Nanobody mutants against a dirigent protein

Target, dirigent protein: MVKQYPHYLFAVNSGKESVQDENGNWTESQESVELVSMCREETNGRGSEVQVAGGTFYRFTSLIQLPKGASRVEVGTSVFVAGNADGSGVRVQGRVLKFDVGQIHSRLWI

Starting nanobody, numbered sequentially along the chain: QVQLVESGGALVQPGGSLRLSCAASGFTFFLARYRWYRQAPGKEREWVALISVLDGETKYEDSVKGRFTISRDDARNTVYLQMNSLKPEDTAVYYCAKHILYVGRPPEYYWGQGTQVTVSS

The two are predicted to dock like this:
């Protein structure tokens, strides 16, 4: 069976504040890599642009199709798409330019 | 094994500039984050700047924004902190740190030994 969403979208979250542990070492309290959703990554072979907030147009690297109900990803979030659920086989990486919720799936541009 | 060696610390006059280097050994992982921290005498260590290998994102602590610039040279496996318009309150030992993120396991943290920066007349 051919999967509609054969790829995996990951978000790289940077903590906003460092916290000091009991040994005096600083760490990021919210720093993590999280699986967001299965997805389909489509390379921008035509060199198309997407209009973002504020009306500016940007040439995007990839369009990422997500199933309906996938968690939203904030614009500016660092993400990557991998071929495997363990994060190996990285296909593309970048920052989210736009996230759009459609009727049957969501879309994300990087 | 990952090792980090800072260099470039010196005595400079107020208003001066200095570039710190952090030479990293070992392979570079795409989920690595590099940070500069500093610790003044009698004070707690504070975060200064961050650069992400993944997308080149940089972030700065408010008191250094516009004066300090973090950058990375892939070919030399080296991270830099360019410090301009230095003030006496920038006097500290500066530490380079590497944080490696993993899917499904705890992150790893590596620290350098530090380099002394003194801003004095």
């Amino acid at each position: 069976m051919v999967k509609q969403y054969p790829h995996y979208l990951f978000a790289v979250n940077s903590g906003k504040e460092s916290v000091q542990d009991e040994n005096g070492n600083w760490t990021e309290s919210q720093e993590s890599v999280e699986l967001v959703s299965m997805c389909r990554e489509e390379t921008n072979g035509r060199g198309s642009e997407v209009q973002v907030a504020g009306g500016t147009f940007y040439r995007f690297t990839s369009l990422i199709q997500l199933p309906k109900g996938a968690s939203r990803v904030e614009v500016g979030t660092s993400v990557f798409v991998a071929g495997n659920a363990d994060g190996s086989g990285v296909r593309v990486q970048g920052r989210v330019l736009k996230f759009d919720v459609g009727q049957i799936h969501s879309r994300l541009w990087i | 094994q990952v090792q980090l060696v800072e260099s470039g610390g010196a005595l400079v006059q107020p208003g001066g500039s200095l570039r710190l280097s952090c030479a990293a050994s070992g392979f570079t992982f795409f989920l690595a984050r590099y940070r500069w921290y500093r610790q003044a005498p009698g004070k707690e260590r504070e975060w200064v700047a961050l650069i992400s290998v993944l997308d080149g994102e940089t972030k700065y602590e408010d008191s250094v924004k516009g004066r300090f610039t973090i950058s990375r040279d892939d070919a030399r496996n080296t991270v830099y902190l360019q410090m301009n318009s230095l003030k006496p309150e920038d006097t500290a030992v500066y530490y380079c740190a590497k944080h490696i993120l993993y899917v499904g396991r705890p992150p790893e943290y590596y620290w350098g030994q530090g380099t002394q920066v003194t801003v004095s007349s």

Every structure and binding outcome here comes from computational prediction, and none is measured.

1. Logged His99 to Ser, in CDR3 of the binder. Predicted affinity for the target: improved. The starting design has no reliable binding pose, whereas the mutant settles into one, with Ser99 hydrogen-bonding to target Glu31. A small hydroxyl side chain may be easier to fit among the present neighbors than the imidazole ring. This mutant becomes the current lead.

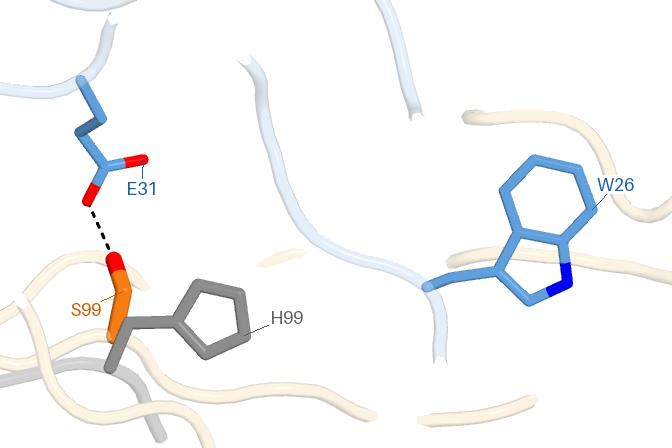
His99 to Ser beside target Trp26 and Glu31, with the old side chain gray, the new one orange and target residues blue. The close-ups each come from a single predicted structure, whose polar contacts are dashed; the text counts only contacts that most of the models share.

2. In this binder, Phe30 to Asn in CDR1 reduces predicted binding. Phe30 rests against target Phe80 and Val90, and with Asn the complex is no longer placed with confidence. A small polar amide is probably a poor substitute for an aromatic ring on this hydrophobic patch. The current lead stays.

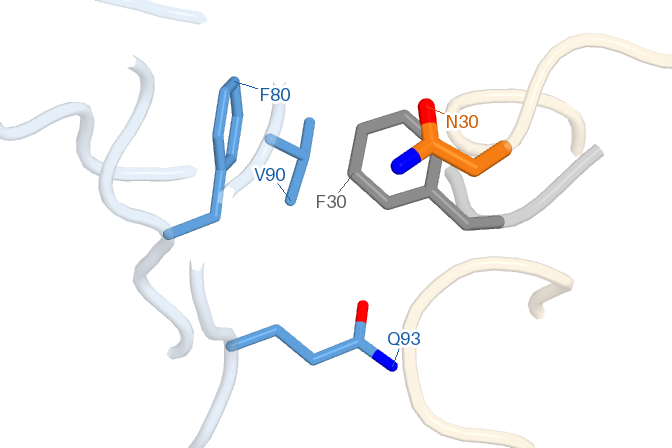
Phe30 to Asn, with target Phe80, Val90 and Gln93.

3. If Phe30 to Ile and Arg33 to Thr in CDR1 are introduced with Tyr102 to His in CDR3, the predicted verdict for binding is severe impairment. In the current lead, Phe30 covers the hydrophobic patch, Arg33 hydrogen-bonds to target Ser14, and Tyr102 only grazes target Val33. The mutant has no dependable pose, and the loss cannot be apportioned among the three mutations.

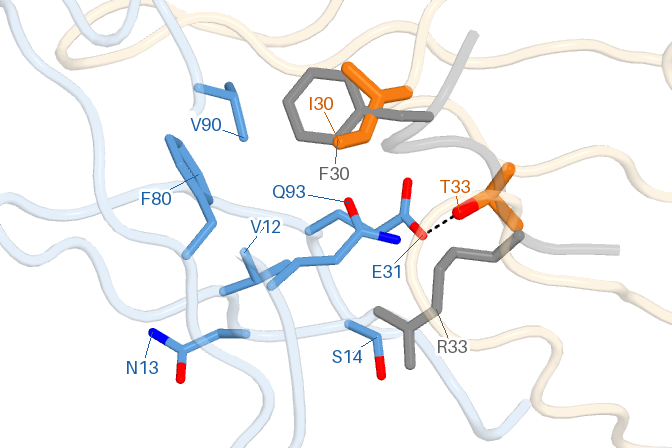
Phe30 to Ile and Arg33 to Thr, with target Ser14, Glu31, Phe80 and Val90.

4. Predicted affinity class for Phe30 to Leu with Asp55 to Arg in CDR2: heavily compromised. Asp55 hydrogen-bonds to target Ser78 and forms a salt bridge with target Arg95. Arginine would bring like charges together there, while Leu30 gives up the ring next to target Phe80. Either could explain why no clear pose emerges, and neither is kept.

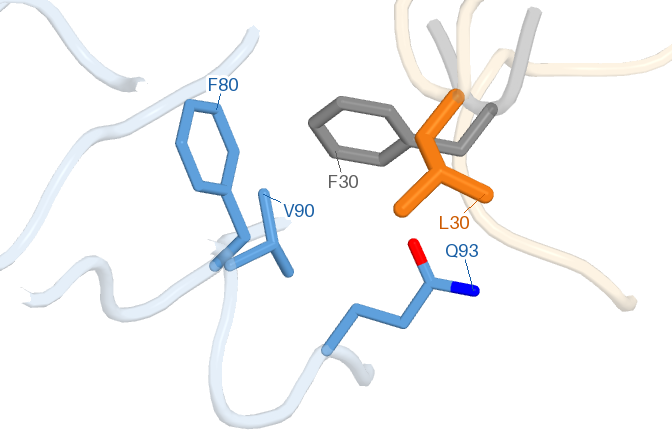
Phe30 to Leu, with target Phe80, Val90 and Gln93.

5. Logged Ser99 to Asp. Predicted affinity for the target: much worse. The hydroxyl that bonds to target Glu31 gives way to a carboxylate, and the binder loses its defined placement. Repulsion between the two acids is the likely cause. Ser99 stays.

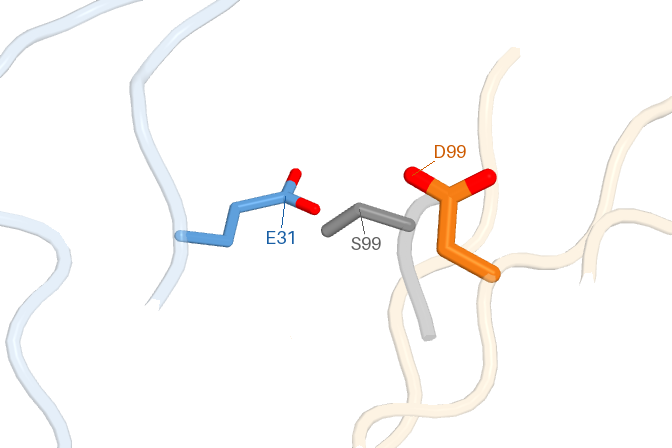
Ser99 to Asp, with target Glu31.

6. In this binder, Arg33 to Thr alone sharply reduces predicted binding. Arg33 supplies a hydrogen bond to target Ser14, and the mutant finds no convincing pose. With serine at binder position 99, the interface seems to depend on the reach or positive charge of arginine. The current lead is unchanged.

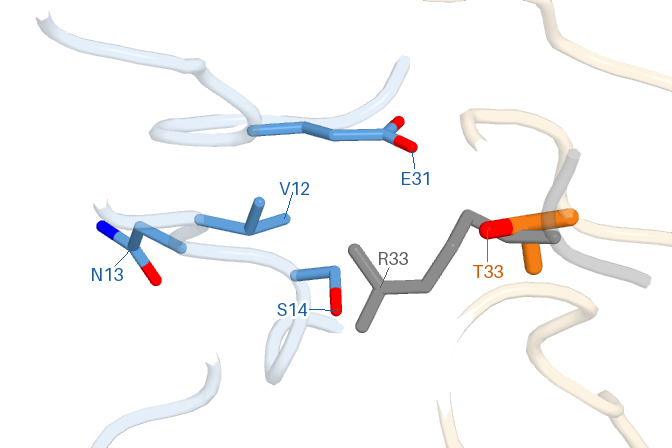
Arg33 to Thr, with target Val12, Asn13, Ser14 and Glu31.

7. If Thr28 to Tyr and Phe29 to Ser in CDR1 are introduced with Ser99 to Thr, the predicted verdict for binding is improvement. Binder positions 28 and 29 make no lasting target contact before or after. Thr99 only brushes target Glu31, where serine makes a hydrogen bond, and binder Leu54 loses its packing against target Val12. These contacts do not explain the gain. All three mutations pass into the current lead.

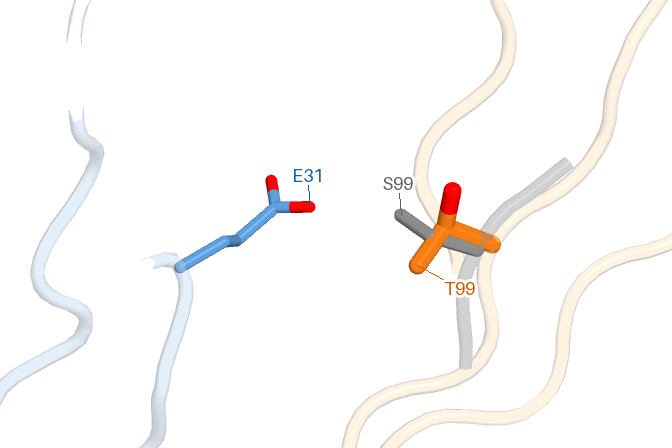
Ser99 to Thr, with target Glu31.

8. Predicted affinity class for Phe30 to Leu with Leu54 to Gln in CDR2: heavily compromised. Leu54 lies against target Ser78 and Gln93 and makes a backbone hydrogen bond to the latter. Glutamine could in principle keep that bond, but offers less nonpolar surface, and Leu30 covers less of target Phe80 and Val90. Weakening both sites may be why the pose becomes uncertain. The pair is dropped.

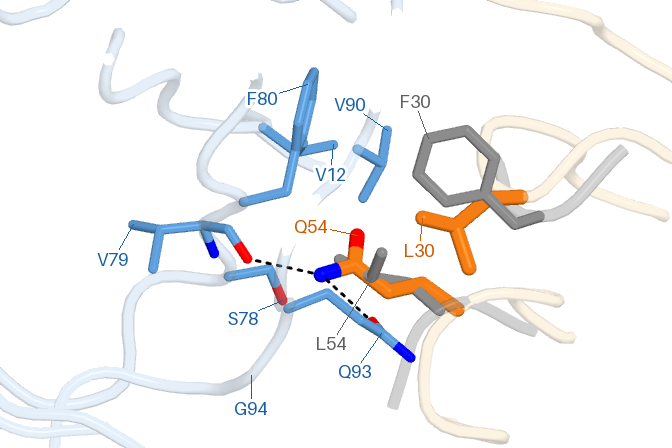
Leu54 to Gln and Phe30 to Leu, with target Ser78, Phe80, Val90 and Gln93.

9. Logged Phe30 to Asn with Asp55 to His. Predicted affinity for the target: much worse. Asn30 loses target Phe80 and scarcely reaches Val90. His55 keeps the hydrogen bond to target Ser78 and lies against Ser78, Gln93 and Gly94, but the salt bridge to target Arg95 is gone. The binder shifts, and its Arg33, Leu54 and Tyr109 lose contacts with target Ser14, Ser78 and Thr27, respectively. The new packing apparently cannot offset these losses.

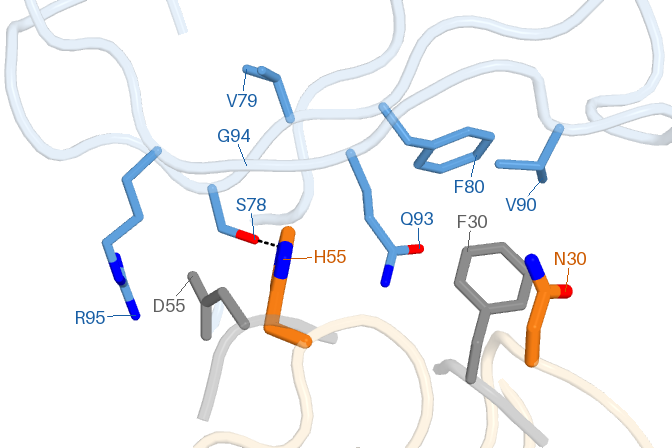
Asp55 to His and Phe30 to Asn, with target Ser78, Phe80, Val90, Gln93 and Arg95.

10. In this binder, Phe30 to Ser, together with Ile100 to Val and Glu108 to Thr in CDR3, reduces predicted binding. Ser30 retains only a glancing contact with target Val90. Binder Leu54 also loses its packing on target Ser78 and its bond to Gln93, and binder Asp55 stops packing against target Arg95. Neither CDR3 position steadily touches the target, so the missing ring is the likeliest cause, though it is not isolated here.

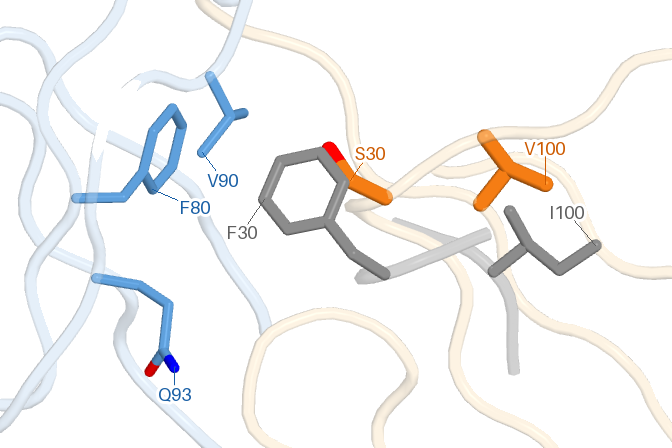
Phe30 to Ser and Ile100 to Val, with target Phe80, Val90 and Gln93.

11. If Arg33 to Thr is introduced alone, now alongside Thr99, the predicted verdict for binding is severe impairment. In the current lead, Arg33 hydrogen-bonds to target Ser14 and lies against target Glu31, forming a salt bridge. Thr33 hardly reaches either. Binder Leu50, Leu54 and Thr99 gain packing on target Lys16, Val12 and Glu31, respectively, but this seems a poor exchange for the polar contacts.

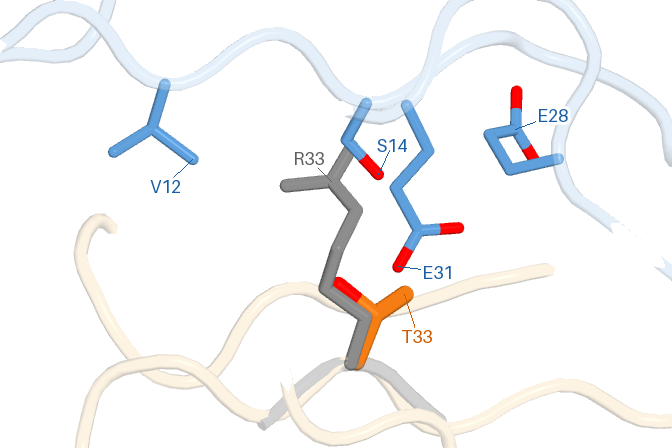
Arg33 to Thr, with target Val12, Ser14, Glu28 and Glu31.

12. Predicted affinity class for Tyr28 to Thr, Phe30 to Ile and Arg33 to Thr: heavily compromised. Binder position 28 still has no stable contact. Ile30 holds target Val90 but loses Phe80. Thr33 hydrogen-bonds to target Glu31, without the salt bridge or the bond to target Ser14. Binder Trp47, Leu54 and Leu101 pick up packing, yet the losses in CDR1 appear to dominate. The current lead stays.

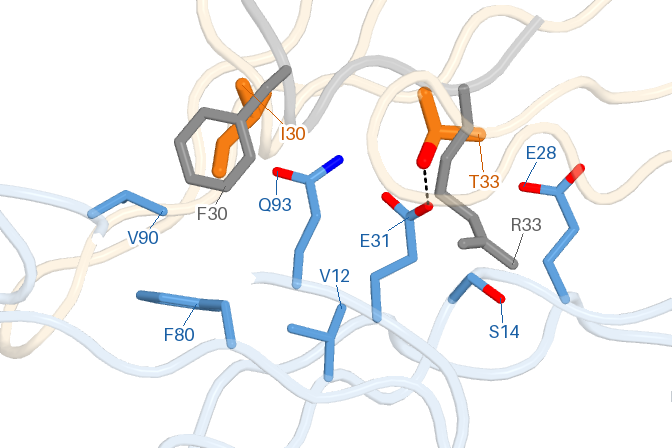
Phe30 to Ile and Arg33 to Thr, with target Ser14, Glu31, Phe80 and Val90.

13. Logged Phe30 to Tyr. Predicted affinity for the target: worsened. The ring still sits on target Phe80 and Val90, and the new hydroxyl bonds to the backbone of target Gly87. Meanwhile, binder Leu54 loses its backbone hydrogen bond to target Gln93. Accommodating the hydroxyl may nudge CDR2 out of place, so an added hydrogen bond need not be a net gain. Phe30 stays.

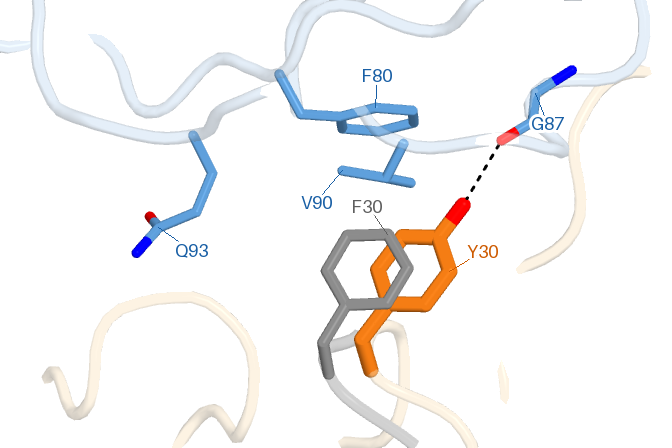
Phe30 to Tyr, with target Phe80, Gly87, Val90 and Gln93.

14. In this binder, Asp55 to Thr reduces predicted binding. Thr55 rests on target Gly94 and Arg95, and binder Leu54 regains target Val12, but the hydrogen bond to target Ser78 and the salt bridge to Arg95 both disappear. This single mutation suggests that the carboxylate offers something neutral packing cannot replace. Asp55 stays.

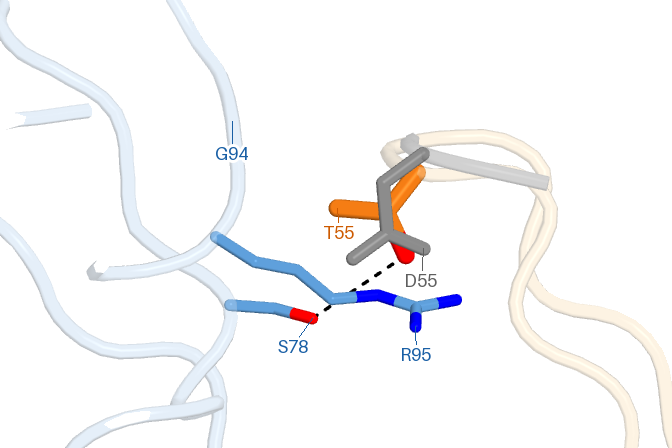
Asp55 to Thr, with target Ser78, Gly94 and Arg95.

15. If Arg35 to Gln in CDR1, Leu54 to Asp in CDR2 and Tyr109 to Glu in CDR3 are introduced, the predicted verdict for binding is severe impairment. In the current lead, Arg35 forms salt bridges with target Glu28 and Glu31, Leu54 meets target Ser78 and Gln93, and Tyr109 leans on target Thr27. No trustworthy pose remains. Removing a positive charge and adding two acids probably suits this partly acidic site badly, though the individual effects are unresolved.

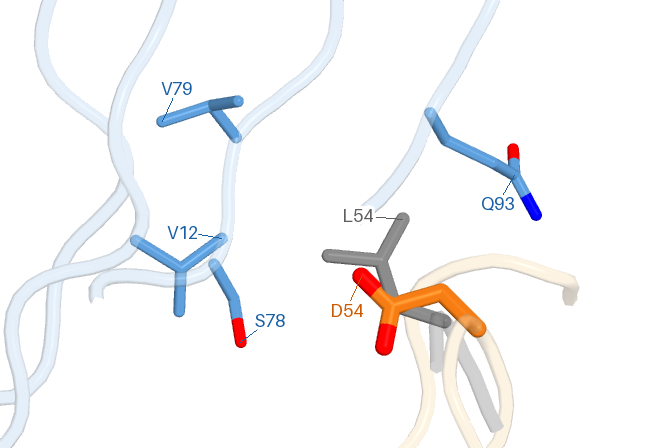
Leu54 to Asp, laid onto the current lead's pose, with target Val12, Ser78, Val79 and Gln93.

16. Predicted affinity class for Arg33 to Thr with Thr99 to His: improved. Thr33 only skims target Ser14 and gives up the salt bridge to target Glu31, but His99 now hydrogen-bonds to that glutamate. Binder Arg35 gains a bond to the backbone of target Ser14, and binder Leu31 and Trp47 settle onto target Val12 and Lys16. Binder Arg35 and Arg45 release target Glu28 and Trp26, respectively. Mutant 11 differs only in having Thr99, so histidine is what makes Thr33 favorable here. Since His99 does worse than serine alongside Arg33, the two large side chains may compete for room near target Glu31. Both mutations enter the current lead.

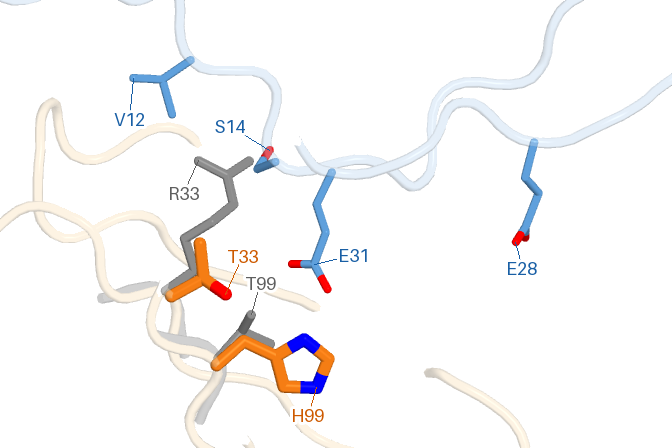
Arg33 to Thr and Thr99 to His, with target Val12, Ser14, Glu28 and Glu31.

17. Logged Thr33 to Asn, Lys59 to Leu in CDR2 and Leu101 to Tyr in CDR3. Predicted affinity for the target: much worse. Lys59 hydrogen-bonds to target Ser14 and the Gly15 backbone, lies along Lys16 and pairs with Glu17. Binder Leu101 fits against target Glu31, Ser32 and Val33, while Thr33 makes little contact. The mutant cannot be placed reliably. Losing the lysine's polar network is a plausible cause, as is crowding by tyrosine.

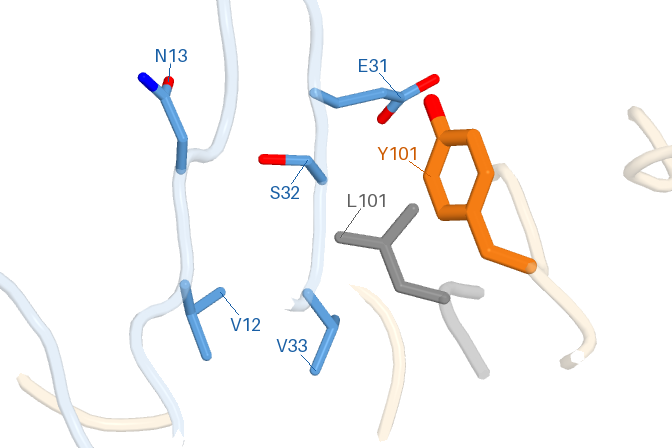
Leu101 to Tyr, laid onto the current lead's pose, with target Glu31, Ser32 and Val33.

18. In this binder, Arg35 to Tyr with Tyr109 to Phe greatly reduces predicted binding. Both original residues engage target Glu31, Arg35 through a salt bridge and Tyr109 through a hydrogen bond, and Arg35 also bonds to the backbone of target Ser14. Removing the charge and the hydroxyl together probably leaves the glutamate short of partners, and no settled pose is found. Neither mutation is kept.

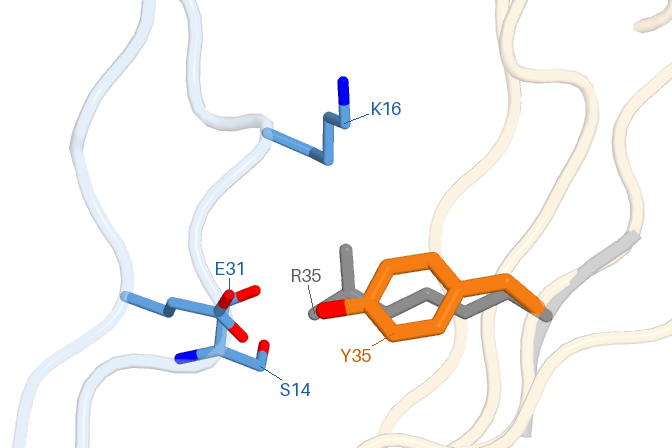
Arg35 to Tyr, laid onto the current lead's pose, with target Ser14, Lys16 and Glu31.

19. If Leu31 to Met in CDR1, Arg35 to Asn and Lys59 to Asn are introduced, the predicted verdict for binding is severe impairment. Binder Leu31 nestles among target Val12, Val33 and Phe80, and methionine at least remains hydrophobic. The short, neutral asparagines, however, cannot reproduce the salt bridges to target Glu31 and Glu17. That may be why the pose is no longer well defined, although no mutation is tested separately.

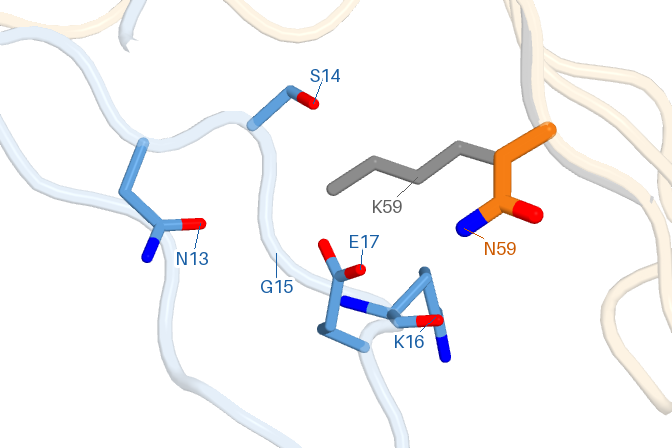
Lys59 to Asn, laid onto the current lead's pose, with target Ser14, Gly15, Lys16 and Glu17.

The best design overall is mutant 16: QVQLVESGGALVQPGGSLRLSCAASGFYSFLATYRWYRQAPGKEREWVALISVLDGETKYEDSVKGRFTISRDDARNTVYLQMNSLKPEDTAVYYCAKHILYVGRPPEYYWGQGTQVTVSS

It differs from the start by Thr28 to Tyr, Phe29 to Ser and Arg33 to Thr, with position 99 back at histidine. Its predicted binding is far better than the start's, and its interface is modelled with moderate confidence.

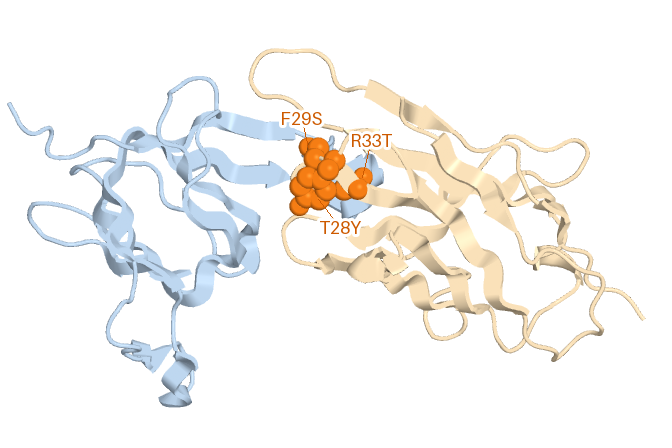
The final complex, with the target pale blue, the binder pale orange and side chains that differ from the start as orange spheres.

Against this target, the predictions favor hydrophobic cover for target Val12, Val33, Phe80 and Val90, supplied by binder Phe30 and Leu31. Every mutant that replaces Phe30 fares worse, even with tyrosine. They also favor aspartate at binder position 55, facing target Ser78 and Arg95. Binder positions 33 and 99 are best chosen together, with one large polar side chain and one small, Thr33 with His99 being the preferred pair.

With support only from combined mutations, the predictions favor long, positive side chains at binder positions 35 and 59 for target Glu31 and the Ser14 to Glu17 stretch, leucines at 54 and 101 for packing, and tyrosine at 109 to bond to target Glu31. They argue against small polar residues at 30, loss of the negative charge at 55, an acid at 99, and small side chains at both 33 and 99.